Designing a minibinder against a Bacteroidota four helix bundle protein

The binder covers a helical surface of a four helix bundle protein from Bacteroidota, where a hydrophobic patch is bordered by polar and charged side chains. All structures and effects on binding described here are computed predictions, not measurements.

Target sequence: MRICNLQYLPLHDGTRTTGRLKKYAYRIVKLTDALPNSMVSKIIKGQIIRAGFSAAANYRSACKGYTKKAFASKLAIAFEEIDESVFWLEVIVDIKLVSFTRVELLIREGEELTKILAQSLITANKAAPLRKG

Starting binder, 78 residues: EDESEEEKEEELEVLIDVALESGVISRRQLARVLIKYQDSGGDVVAFFARFLLEEALNSGDPEDVRRLRRRLRELRRA

In silico complex, binder last:
């Protein structure tokens, strides 16, 4: 029996979410190709690309973990990174580097992924002994 | 040799990454400064170098402050 059969994520499809996070990161790269050639855009590109791929990589690593503690640790990082990527998409719109219409569906996907990871993290932490102490 | 504007911008990108990783600045602080710069304009390297230096001086780690301060002063002299 695999350790992950301990049902740390009873309502969660790790394989599907891993794929969505990776695709989300690729869509971020495509969006950044549309940004102006300026220092402001370079700074944002560096931040949002790093956040997007870090979210995908840490989530994938969480799903390969064999303990609840390892899973929760990597999942917390992935959650923070996906939230940061959505933050940068909002900044891109706020300072009008691209139109909201161009970014709307990507923001929506990022927000959905954030909710999925948040729920998974809440579930993982509820089963942890630290919650009792 | 004179550092090109491109070389100074590349160094600034590295320094921003170091400042974020060390906790000298947060991503929200960086976003606020980006918005402020967009409204005001000017020399981008000098503007962001000043921001990083000010936040480094507010940091609790003297080693990080010394490293960032030295490089940031060099960038501002462009």
């Amino acid at each position: 029996m695999r350790i992950c059969n301990l049902q740390y994520l009873p309502l969660h499809d790790g394989t599907r979410t891993t794929g969505r996070l990776k695709k989300y990161a690729y869509r971020i790269v495509k969006l950044t190709d549309a940004l102006p050639n300026s220092m402001v855009s370079k700074i944002i590109k560096g931040q949002i690309i790093r956040a997007g791929f870090s979210a995908a990589a840490n989530y994938r690593s969480a799903c390969k973990g064999y303990t609840k503690k390892a899973f929760a640790s990597k999942l917390a990082i992935a959650f923070e990174e996906i939230d940061e990527s959505v933050f940068w998409l909002e900044v891109i719109v706020d300072i009008k580097l691209v139109s909201f219409t161009r970014v709307e569906l990507l923001i929506r996907e990022g927000e959905e992924l954030t909710k999925i990871l948040a729920q998974s993290l809440i579930t993982a932490n509820k089963a942890a002994p630290l919650r009792k102490g | 040799e004179d550092e090109s504007e491109e070389e100074k911008e590349e160094e600034l990108e590295v320094l921003i990454d170091v400042a974020l990783e060390s906790g000298v600045i947060s991503r929200r602080q960086l976003a606020r400064v980006l918005i402020k710069y967009q409204d005001s304009g000017g020399d981008v390297v000098a503007f962001f170098a000043r921001f990083l230096l000010e936040e480094a001086l507010n940091s609790g780690d003297p080693e990080d402050v010394r490293r960032l301060r030295r490089r940031l002063r060099e960038l501002r002299r462009a």

On the target, Met39, Val40, Ile43 and Ile44 form one side of the patch, and Phe87, Trp88, Val91 and Ile95 form the other. Lys42, Gln47, Arg50, Asp83, Glu84 and Asp94 lie around them. Binder helix 2 spans both sides, while helices 1 and 3 meet the Met39 side. Each trial edits the template, meaning the best binder so far, and is compared with it. The starting binder is the first template.

1. Leu30Arg/Leu34Ile changes two helix 2 leucines: Leu30 rests against target Ile43, Gln47 and Trp88, and Leu34 against Val40, Ile43, Ile44 and Trp88. Predicted affinity falls sharply, and the template is kept. The variant cannot be placed reliably on the target. Burying a charge in the hydrophobic patch is a likely cause, although the altered branching at position 34 may also matter.

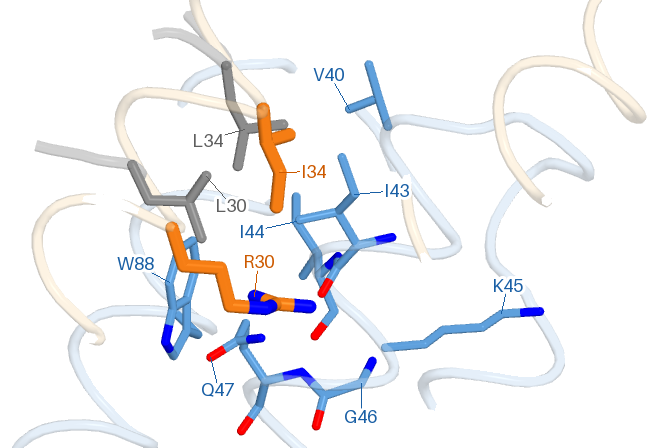
Leu30Arg/Leu34Ile overlaid on the template's pose near target Val40, Ile43, Ile44, Gln47 and Trp88, with old side chains gray, new ones orange and target residues blue. The close-ups each come from a single predicted structure, whose polar contacts are dashed; the discussion ignores those that don't recur across predictions.

2. Leu12Arg/Ala31Ser replaces a helix 1 leucine touching target Met39 and a helix 2 alanine touching Phe87 and Trp88. The variant is predicted to bind much more weakly and is set aside. No dependable binding arrangement emerges. Both edits put polar groups against nonpolar partners, so either could be responsible.

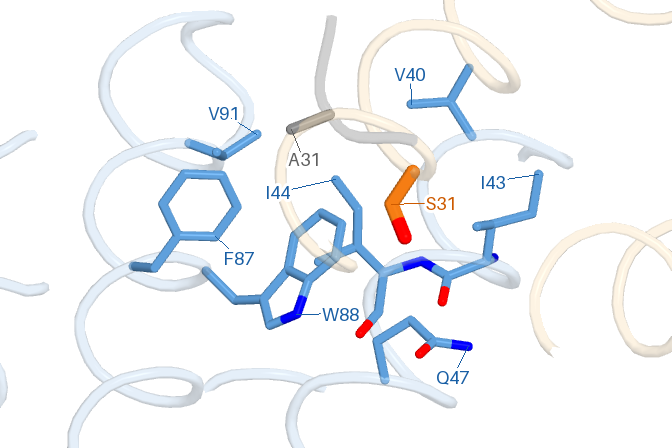
Ala31Ser overlaid on the template's pose, near target Phe87, Trp88 and Val91.

3. Arg27His alters a helix 2 arginine that forms salt bridges with target Asp83 and Glu84 and lies against Glu84 and Phe87. Predicted affinity is essentially unchanged, so the template keeps arginine. Histidine touches Glu84 and hydrogen bonds to it, which may offset the lost contacts in this setting.

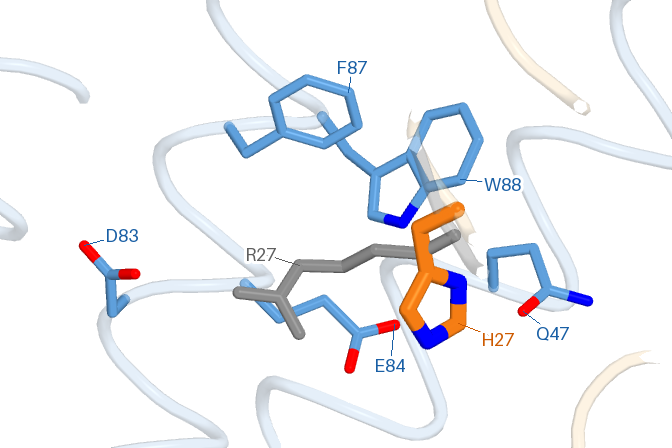
Arg27His beside target Asp83, Glu84, Phe87 and Trp88.

4. Ile16Ser/Phe48Trp changes residues in helices 1 and 3 that both contact target Ile43. The pair is predicted to destabilize the complex severely and is dropped. The binder's position becomes uncertain. Serine may leave Ile43 poorly covered, or the larger tryptophan may not fit; the trial cannot separate these possibilities.

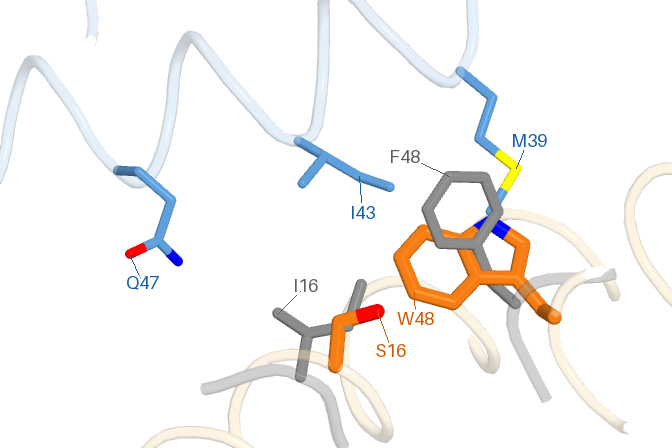
Ile16Ser/Phe48Trp with target Met39, Ile43 and Gln47.

5. Ala31Gly removes the helix 2 methyl group that sits against target Phe87 and Trp88. This binder is predicted to bind more tightly and becomes the template. Gly31 only grazes Phe87, Trp88 and Val91. Glycine usually costs a helix some stability, so the gain suggests that leaving room for the target's aromatic rings matters more here.

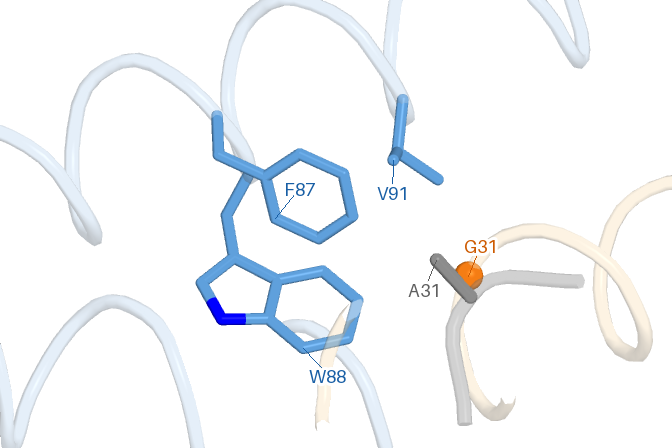
Ala31Gly facing target Phe87, Trp88 and Val91.

6. Ile16Leu/Gly31Trp reshapes a side chain touching target Ile43 and replaces the glycine lying lightly against Phe87, Trp88 and Val91. Predicted affinity drops steeply, and neither edit is kept. There is no trustworthy model of the bound variant. Crowding by tryptophan would agree with the preference for glycine over alanine, but Leu16 may contribute.

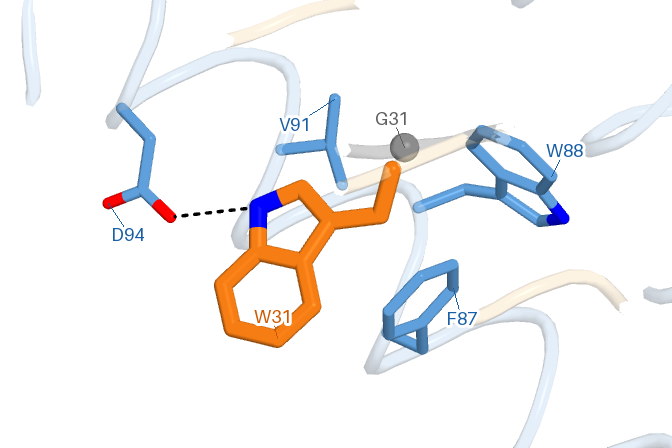
Gly31Trp with target Phe87, Trp88, Val91 and Asp94.

7. Leu30Val shortens the helix 2 side chain that contacts target Ile43, Gln47 and Trp88. Much weaker binding is predicted, so leucine stays. Valine reaches only Trp88. Position 30 apparently needs enough nonpolar length to bridge both sides of the patch, and valine is also less favorable in a helix.

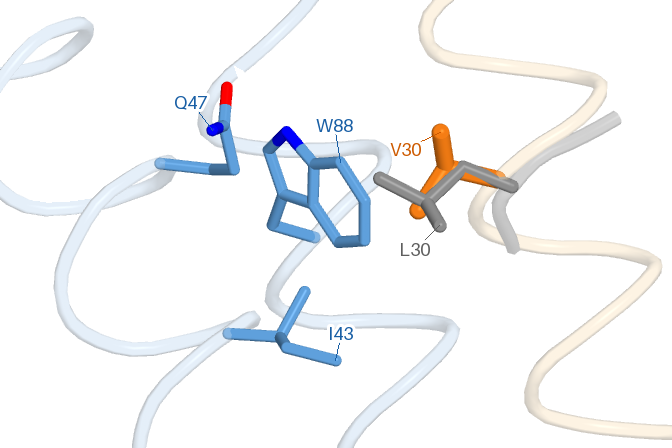
Leu30Val among target Ile43, Gln47 and Trp88.

8. Leu20Phe enlarges a helix 1 residue that just brushes target Gln47. The edit is predicted to destabilize the complex and is discarded. Phenylalanine finds no lasting partner on the target, although binder Glu13 gains contact with target Lys42. These contacts do not clearly explain the loss.

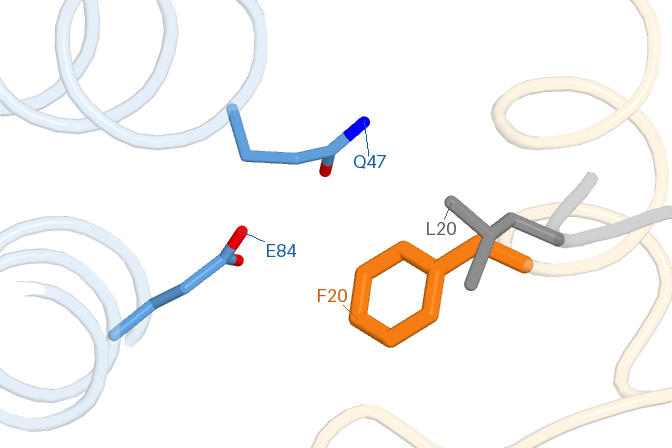
Leu20Phe with target Gln47 and Glu84.

9. Glu13Leu/Asp17Asn removes two negative charges from helix 1, where Glu13 touches target Met39 and Asp17 hydrogen bonds to Gln47. Predicted affinity rises, and both edits enter the template. Leu13 lies against target Met39, Lys42 and Ile43, Asn17 preserves the hydrogen bond, and binder Arg27 gains its own to Gln47. Broader hydrophobic coverage is a plausible reason, though neither edit can be credited alone.

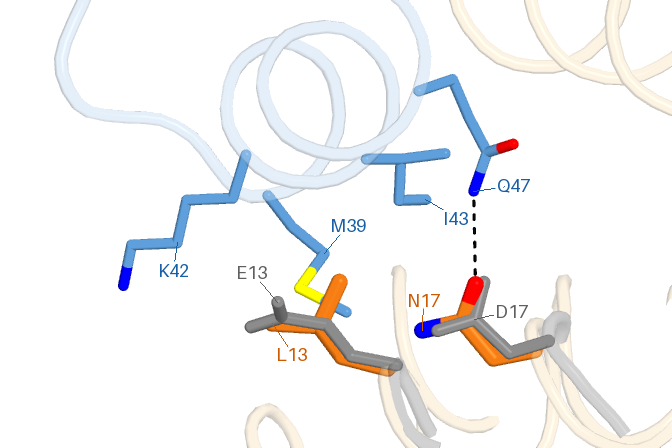
Glu13Leu/Asp17Asn along target Met39, Lys42, Ile43 and Gln47.

10. Leu13Ile moves the branch point of the side chain covering target Met39, Lys42 and Ile43. The variant is predicted to bind more weakly, and Leu13 remains. Isoleucine keeps Met39 and Lys42 but loses Ile43, as does binder Phe48. The salt bridge to target Lys42 passes from binder Glu9 to Glu10. Since the two isomers are similarly hydrophobic, shape probably makes the difference.

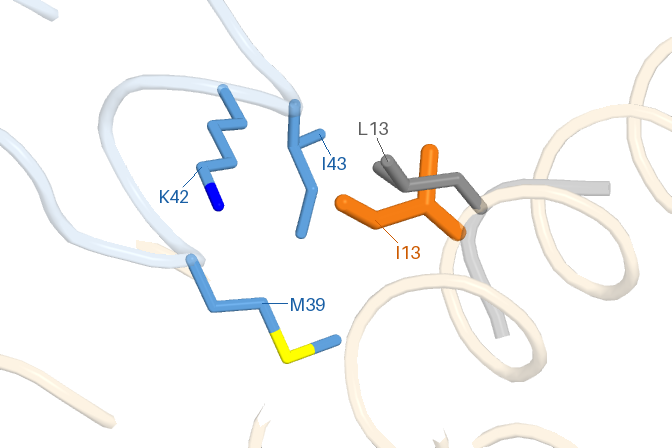
Leu13Ile beside target Met39, Lys42 and Ile43.

11. Asn17Gln lengthens the helix 1 amide that hydrogen bonds to target Gln47. Predicted binding stays about level, leaving Asn17 in the template. Glutamine bonds to the same partner, and binder Gln38 adds a hydrogen bond to the backbone of target Ile95. This edge position seems to accommodate either amide length.

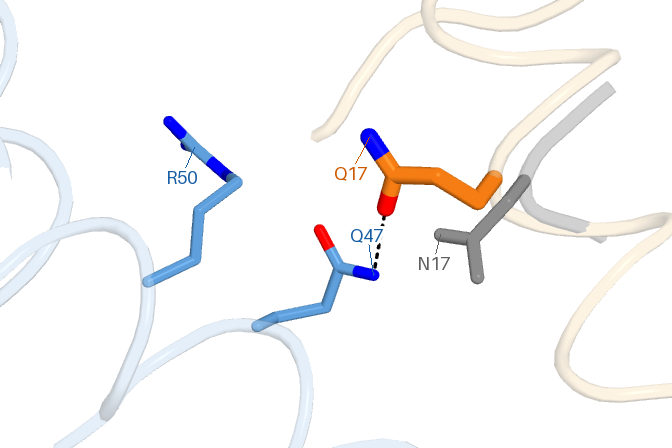
Asn17Gln near target Gln47 and Arg50.

12. Arg27His is made in a template whose arginine now hydrogen bonds to target Gln47, touches and forms a salt bridge with Glu84, and lies near the positive charge of Arg50. The edit is predicted to stabilize the complex and is carried forward. His27 settles against Glu84, Phe87 and Trp88, probably gaining aromatic contact while relieving repulsion. The same edit is neutral in trial 3, so its value appears to depend on the intervening changes at positions 13, 17 and 31.

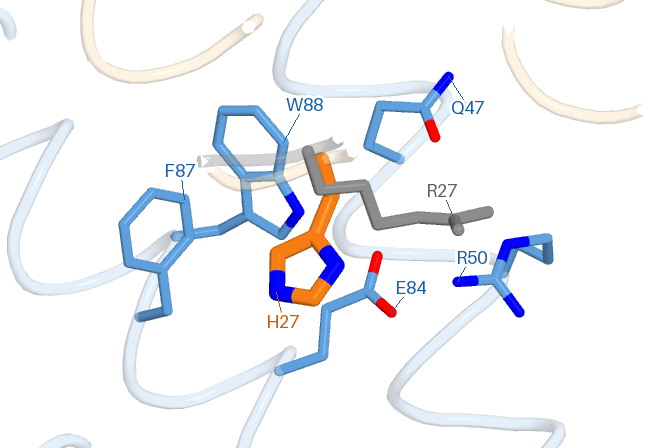
Arg27His with target Gln47, Arg50, Glu84, Phe87 and Trp88.

13. Phe47Arg changes a helix 3 residue that has no persistent contact with the target. A large fall in predicted affinity follows, and the template stands. Arginine does not engage the target either, so interface contacts offer no explanation. Phenylalanine may support the binder's own fold, which holds the contacting helices in place.

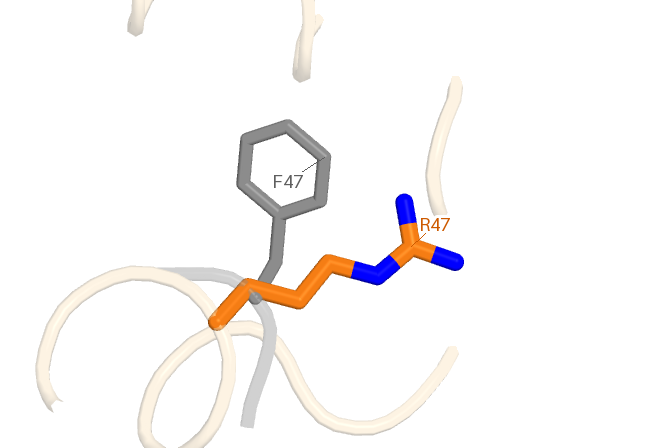
Phe47Arg, with no target residue close enough to be drawn.

14. Gly31Ala/Phe47Arg restores a methyl group where glycine skims target Phe87, Trp88 and Val91, and replaces the helix 3 phenylalanine lying clear of the target. The combination is predicted to bind far more weakly and is not retained. Ala31 again presses on Phe87 and Trp88, while Arg47 has no stable target partner. Trial 13 suggests that arginine alone could account for the loss.

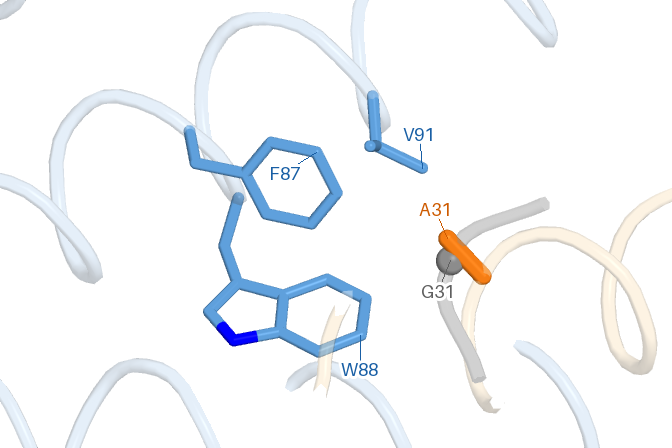
Gly31Ala opposite target Phe87, Trp88 and Val91.

15. Ile35Glu puts an acid in place of the helix 2 isoleucine touching target Ile95. Predicted affinity falls, so isoleucine is kept. Glutamate still reaches Ile95 but sits close to target Asp94. Repulsion between the acids, together with a poorer hydrophobic match, is the likely cost.

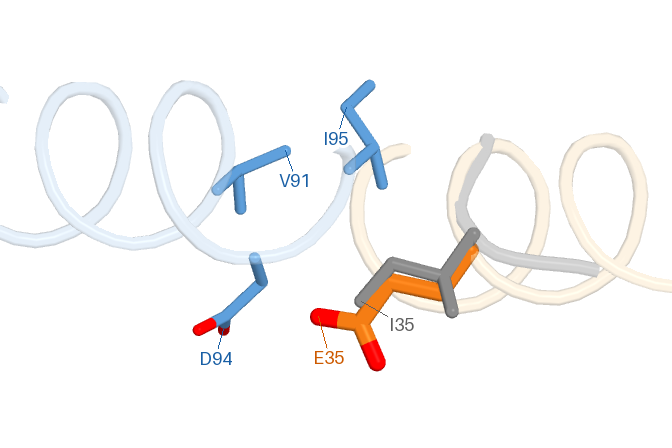
Ile35Glu near target Val91, Asp94 and Ile95.

16. Val44Thr exchanges a methyl group for a hydroxyl on the helix 3 residue resting on target Met39. This is predicted to destabilize the complex, and valine stays. Threonine makes only faint contact with Met39. Binder Tyr37 and Phe48 now reach that methionine, but binder Leu13 loses both it and Lys42. Even a polar group of similar size seems able to rearrange this hydrophobic cluster.

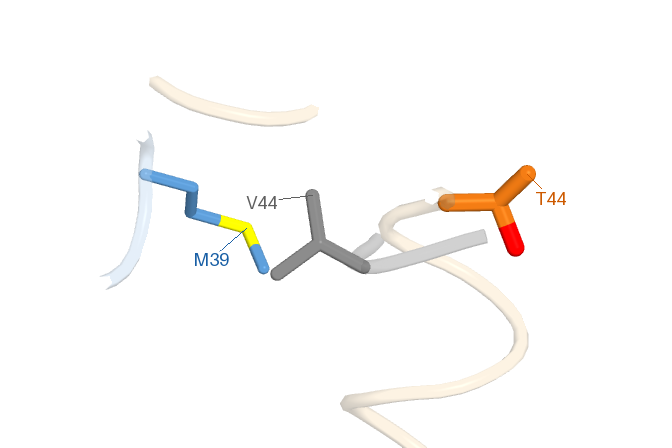
Val44Thr beside target Met39.

The best design overall is the template from trial 12. It carries Glu13Leu/Asp17Asn/Arg27His/Ala31Gly, has a confidently modelled interface, and is predicted to bind much more tightly than the starting binder.

Final binder: EDESEEEKEEELLVLINVALESGVISHRQLGRVLIKYQDSGGDVVAFFARFLLEEALNSGDPEDVRRLRRRLRELRRA

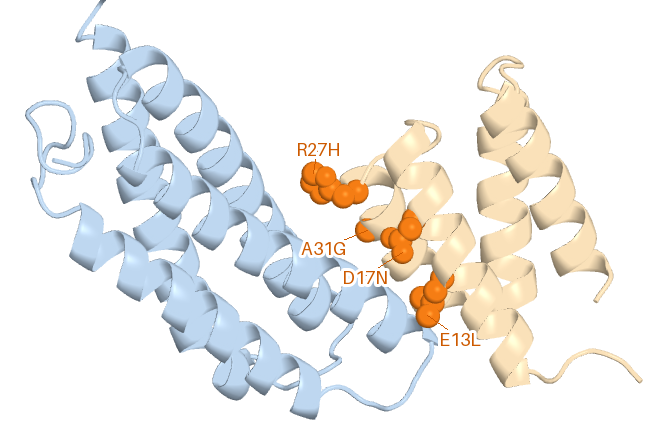
The whole final complex, with the target pale blue, the binder pale orange and the side chains that differ from the start as orange spheres.

For this target, the predictions favor a closely fitted hydrophobic center. Binder Leu30 and Leu34 bridge target Ile43 and Trp88. Binder Leu12, Leu13 and Val44 surround target Met39, while binder Leu13, Ile16 and Phe48 cover Ile43. Binder Tyr37 and Ile35 extend the contact to target Val40 and Ile95, respectively. Opposite target Phe87 and Trp88, glycine is preferred at position 31, and histidine at position 27 once the other retained edits are present.

At the rim, the models accept either amide at binder position 17 as a partner for target Gln47, and show salt bridges from binder Glu9 to target Lys42 and from binder Arg28 to target Asp83, though no edit tests those two positions. The predictions disfavor polar or charged groups on the hydrophobic patch, an acid near target Asp94, branching close to the backbone at binder positions 13 and 30, and added bulk at 20 and 31. They also favor keeping binder Phe47, which appears to matter without touching the target.